# Tuning a minibinder against a bacterial endonuclease

The target was a protein from Pseudomonadota annotated as an endonuclease, and the sequence used may be just one domain of it. The site combined a loop of acidic and hydrophobic residues with a nearby helix, the loop leading into it and a short stretch of strand.

Target sequence: MIRKFIAPLAATTALTATAAFAQSSEVVRHGLPDSDFPILQAVEVPADATLVYLSGTVPEVADETAEKGSPEYFGDTATQTASVLASIEKKLAGIDLDMGDVIKMQAYLVAPEGSDGMDFEGFMKGYTQYFGTEEQPELPTRSVFEVAGLANPSWLVEIEVVAVRSGS

Starting minibinder, 74 residues: MTKYMIGGMEFIKVEGFYFLFQVSKKDNRWTLLNEDGQQYASEPVDPDDPESVERASDAADAVIEEVVAEARRR

All structures and binding effects here were computed rather than measured, so read them as predictions. Each mutant was built on the best design so far and compared with it.

## 1. G37M

G37M, applied to the starting binder, yielded looser predicted binding. Binder G37 sat in a loop, just grazing target L32, F37 and I39. Methionine might seem a good match for those hydrophobic neighbors, but the mutant could not be placed reliably on the target. Possibly there was no room for a side chain, or the loop needed glycine's backbone freedom.

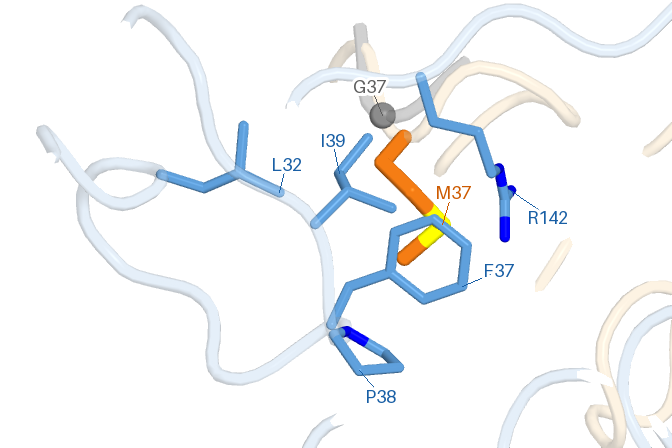
G37M overlaid on the earlier pose near target L32, F37 and I39, with the old side chain gray, the new one orange and target residues blue. Here and below, any dashes link polar atoms that lie close in one sampled model; the description keeps to bonds found in a majority of the models.

## 2. D36L+G37L

Swapping in D36L+G37L was predicted to leave the binder weaker. Binder D36, in the same loop, had hydrogen-bonded to the backbone of target V144, which a leucine side chain cannot do. Glycine was also lost again, and without a dependable model of the complex, neither mutation could be singled out.

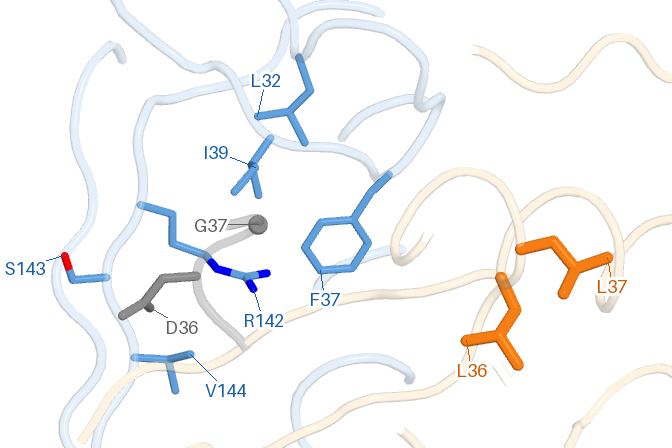
D36L+G37L superimposed on the earlier pose, beside target F37, I39 and V144.

## 3. G37D

In the G37D mutant, the modeled interaction was weakened. No trustworthy pose emerged, though a carboxylate would be a poor partner for target L32, F37 and I39. Since both hydrophobic and charged replacements had fared worse, the likelier explanation was glycine's small size or flexibility.

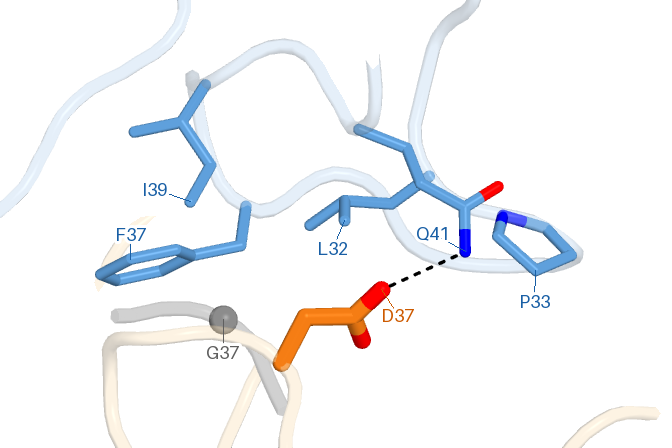
G37D with target L32, P33, F37 and I39.

## 4. Q22V+L33V

The Q22V+L33V change seemed to do little to predicted binding and was not kept. Binder Q22, on strand 3, had hydrogen-bonded to target S35 and D36, while binder L33, on strand 4, lay against target F37. Valine lacks glutamine's amide and leucine's reach, so the old contacts did not explain the tie, and the mutant's placement was uncertain.

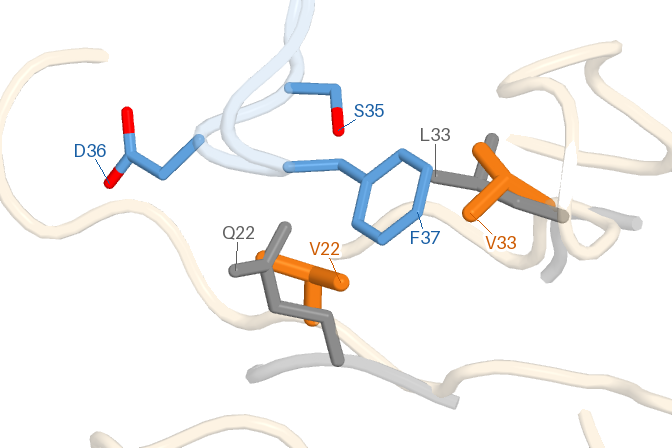
Q22V+L33V beside target S35, D36 and F37.

## 5. K13F+Q39V

With K13F+Q39V in place, predicted binding fell. Binder K13, on strand 2, had formed a salt bridge with target D116, and binder loop residue Q39 had only brushed target P33 and D34. Phenylalanine cannot pair with that charge, but with two mutations and no reliable pose, the cause stayed open.

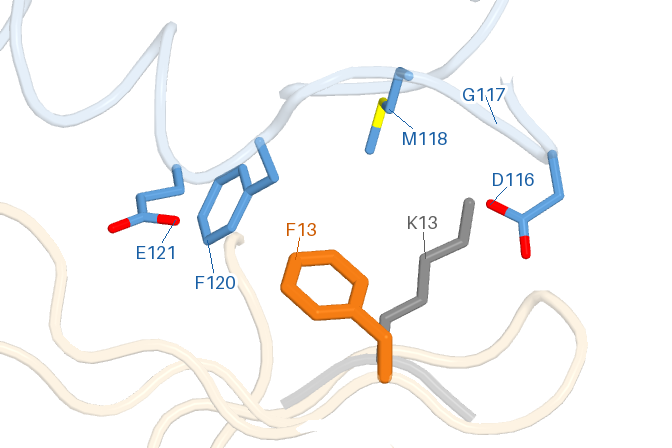
K13F laid over the earlier pose, near target D116, M118 and F120.

## 6. F11Y+S42L

F11Y+S42L yielded a binder expected to hold the target more loosely. Binder F11, on strand 2, had nestled against target F120 and M124, whereas binder S42, on strand 5, hardly reached target D34. The new complex was too uncertain to interpret. A hydroxyl in a hydrophobic patch or a leucine beside an acid could each have been costly.

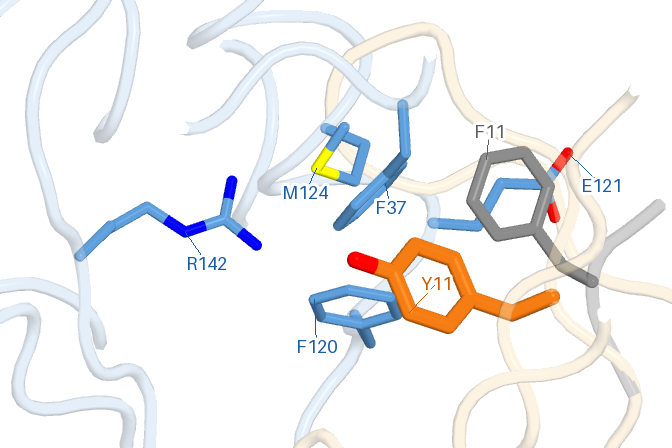
F11Y placed on the earlier pose, among target F37, F120 and M124.

## 7. E35F+D36Y

Swapping in E35F+D36Y left a weaker binder in the predictions. Binder loop residue E35 had rested against target F120 and V144, its backbone hydrogen-bonded to target R142, while binder D36 bonded to the V144 backbone. Two aromatic rings may have crowded this loop, although no convincing pose was available to confirm that.

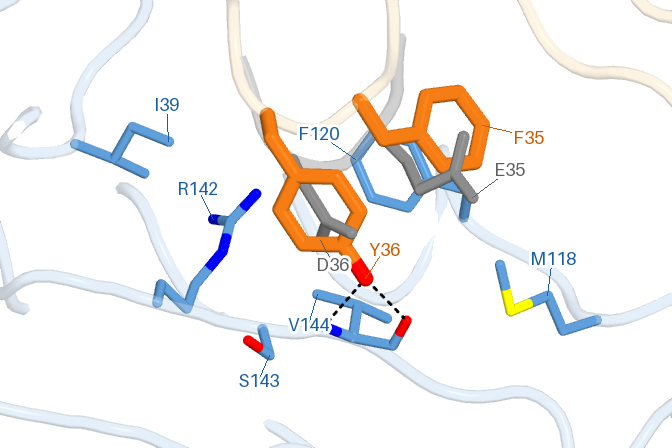
E35F+D36Y with target F120, R142, S143 and V144.

## 8. K26R+D27T

In the K26R+D27T mutant, the predicted interaction was greatly strengthened, and it replaced the start as the best design so far. In this binder loop, K26 had made no lasting contact and D27 had only skimmed target D34 and S35. Now R26 formed a salt bridge with target D36 and hydrogen-bonded to the backbone of target L32 and S35. T27 sat against target D34 and bonded to its backbone. Binder S24 and S42 also gained hydrogen bonds, to target D36 and D34 respectively.

Arginine can donate hydrogen bonds in several directions, and threonine removed a negative charge facing an acidic loop. Both plausibly helped, but neither was tested alone.

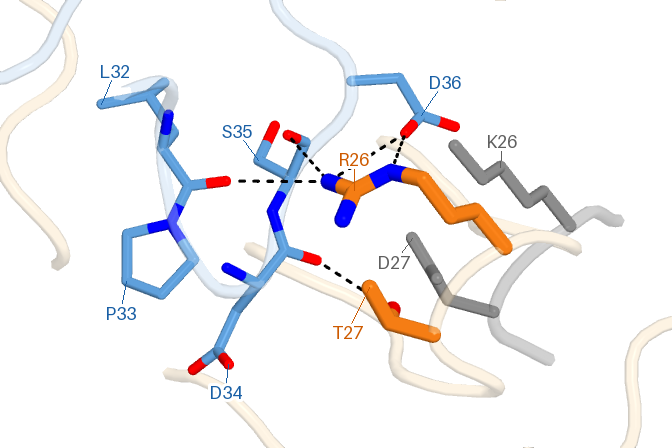
K26R+D27T alongside target L32, D34, S35 and D36.

## 9. L20V

The L20V change seemed to help predicted binding and was carried forward. On binder strand 3, valine touched target F37 and F120 just as leucine had. Nearby, binder M9 gained contact with target M124, and binder F11 with target E121. The shorter side chain, well suited to a strand, may have let the sheet settle against the target helix.

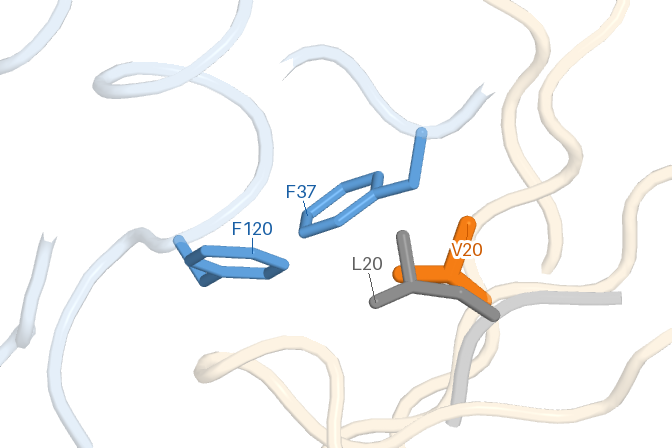
L20V with target F37 and F120.

## 10. Y18N+D36N

With Y18N+D36N in place, computed binding stayed about level, so the pair was not adopted. Binder Y18, on strand 3, had contacted target M118 and F120 and hydrogen-bonded to the M118 backbone. N18 kept only F120, but binder K13 picked up a bond to that backbone, perhaps compensating. Binder N36 lost aspartate's contact with target S143 yet retained the bond to the V144 backbone, suggesting that this bond needed no charge.

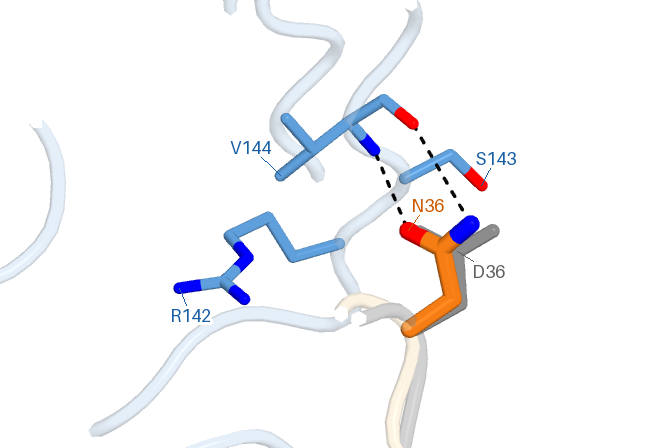
D36N next to target R142, S143 and V144.

## 11. Y18I+D36M

Y18I+D36M, applied to the best design so far, yielded looser predicted binding. Binder I18 touched only target F120, and binder M36 lay against target S143 and V144, so both positions lost their hydrogen bonds to the target backbone. Packing shifted elsewhere too, with binder V20 losing target F120. Since asparagines had been tolerated at both positions, the loss of polar groups was a plausible cause.

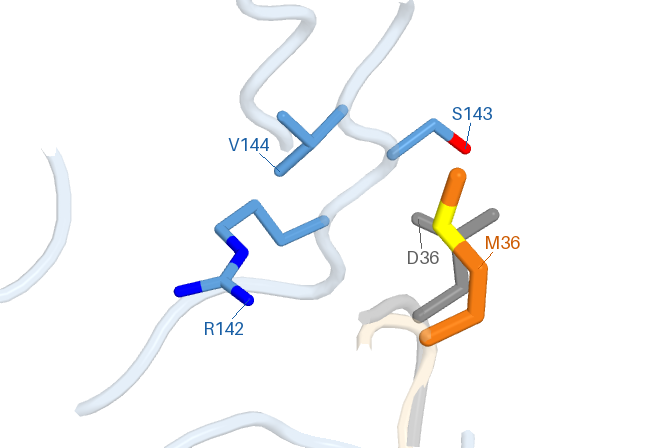
D36M next to target R142, S143 and V144.

## 12. V20I+E35R

Swapping in V20I+E35R was predicted to weaken the binder. Binder I20 kept target F37 but lost F120, and binder M9 lost target M124, although binder I6 gained target E121. Binder R35 reproduced glutamate's contacts with target M118, F120 and R142. Extra bulk at position 20 or a positive charge near target R142 could have been responsible.

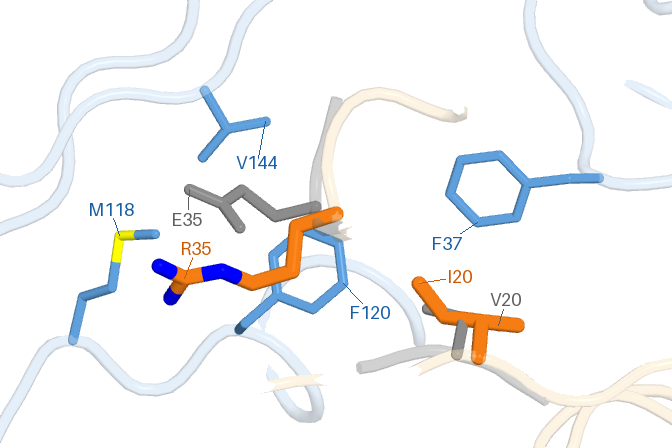
V20I+E35R with target F37, M118, F120 and V144.

## 13. Q22D

In the Q22D mutant, the modeled interaction was roughly preserved, and the best design so far stood. Like glutamine, binder D22 hydrogen-bonded to target S35 and the backbone of target D36, but it brought a negative charge close to that acid. Binder M9 and F11 traded contacts with target M124 and E121 for target D36 and F37. Gains and costs may have canceled.

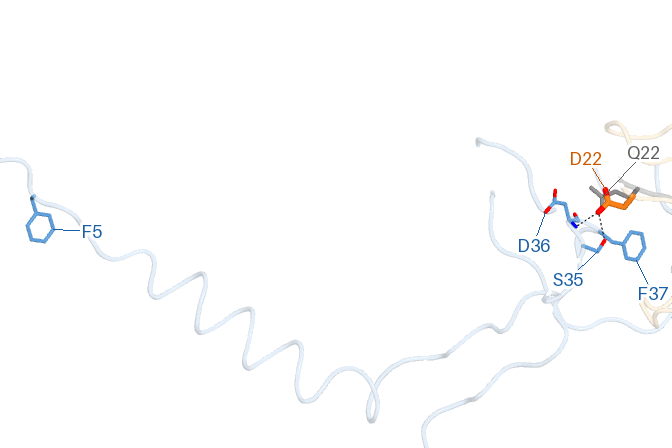
Q22D beside target S35, D36 and F37.

## 14. Y18N

The Y18N change alone seemed to make little difference to predicted binding and was set aside. Again binder N18 kept target F120 and let go of M118, while binder K13 bonded to the M118 backbone. The tyrosine ring therefore looked dispensable.

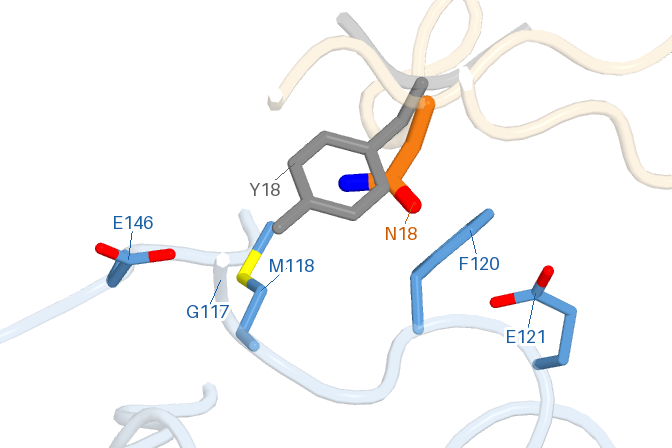
Y18N near target M118, F120 and E121.

## 15. Y4H+K13A

With Y4H+K13A in place, predicted binding held about steady, and neither mutation was kept. On binder strand 1, H4 retained tyrosine's contact with target E121 but lost its hydrogen bond to target K125. Binder A13 gave up the salt bridge to target D116. That bridge appeared inessential here, so its loss alone might not explain the K13F+Q39V result.

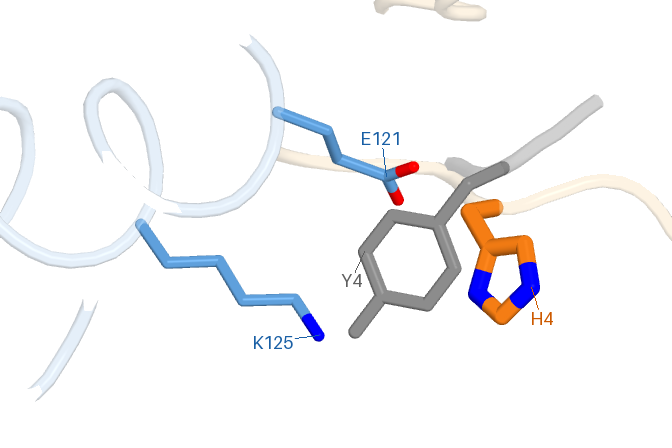
Y4H with target E121 and K125.

## 16. Y18N+Q22D

Y18N+Q22D yielded a tighter predicted binder and became the best design so far. Binder N18 kept only the contact with target F120. Binder D22 held its hydrogen bonds and now also pressed against target S35, despite remaining near the like charge of target D36. Binder Y4 gained a bond to the backbone of target E121, binder I6 lost target K125, and M9 and F11 shifted as they had with Q22D alone.

Each mutation had been roughly neutral by itself, so the benefit apparently required both. These modest contact changes did not clearly show why.

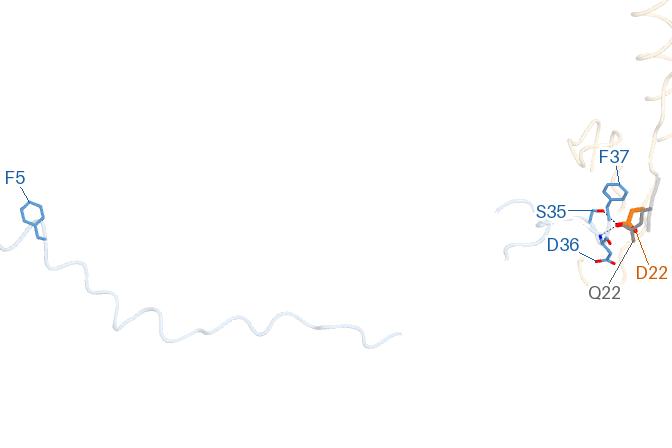
Q22D in the double mutant, with target S35, D36 and F37.

## What this target wants from a binder

The best design overall carried Y18N+L20V+Q22D+K26R+D27T. It was predicted to bind far better than the start, with a confidently modeled interface.

Final sequence: MTKYMIGGMEFIKVEGFNFVFDVSKRTNRWTLLNEDGQQYASEPVDPDDPESVERASDAADAVIEEVVAEARRR

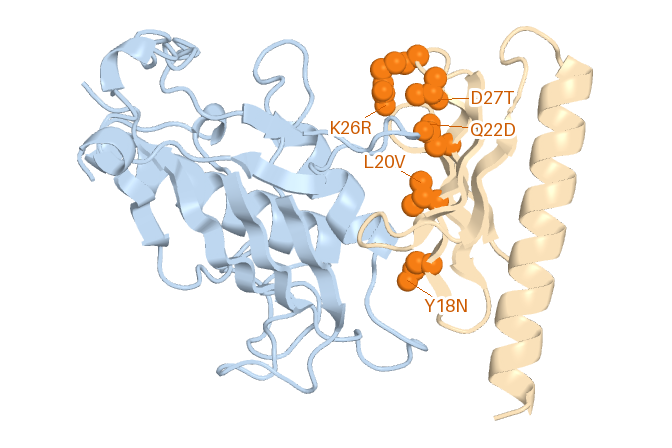
The whole final complex, with the target pale blue, the binder pale orange and side chains that differ from the start as orange spheres.

The predictions favored polar partners for the target's acidic loop, from L32 to D36. The large gain came from arginine at binder position 26 together with threonine at 27, and binder D22, S24, R29 and T31 completed that network. Aspartate at 22 paid off only alongside asparagine at 18.

Target F37, F120 and M124 were covered by hydrophobic binder residues I6, M9, F11, V20 and L33, with compact valine preferred over leucine at 20. Near the target strand, the models favored keeping binder E35, a small hydrogen-bonding side chain at 36 and glycine at 37.

The predictions argued against replacing that glycine. Mutants with bulky hydrophobic or aromatic residues at binder position 36 also consistently fared worse, though each carried a second mutation that may have shared the blame.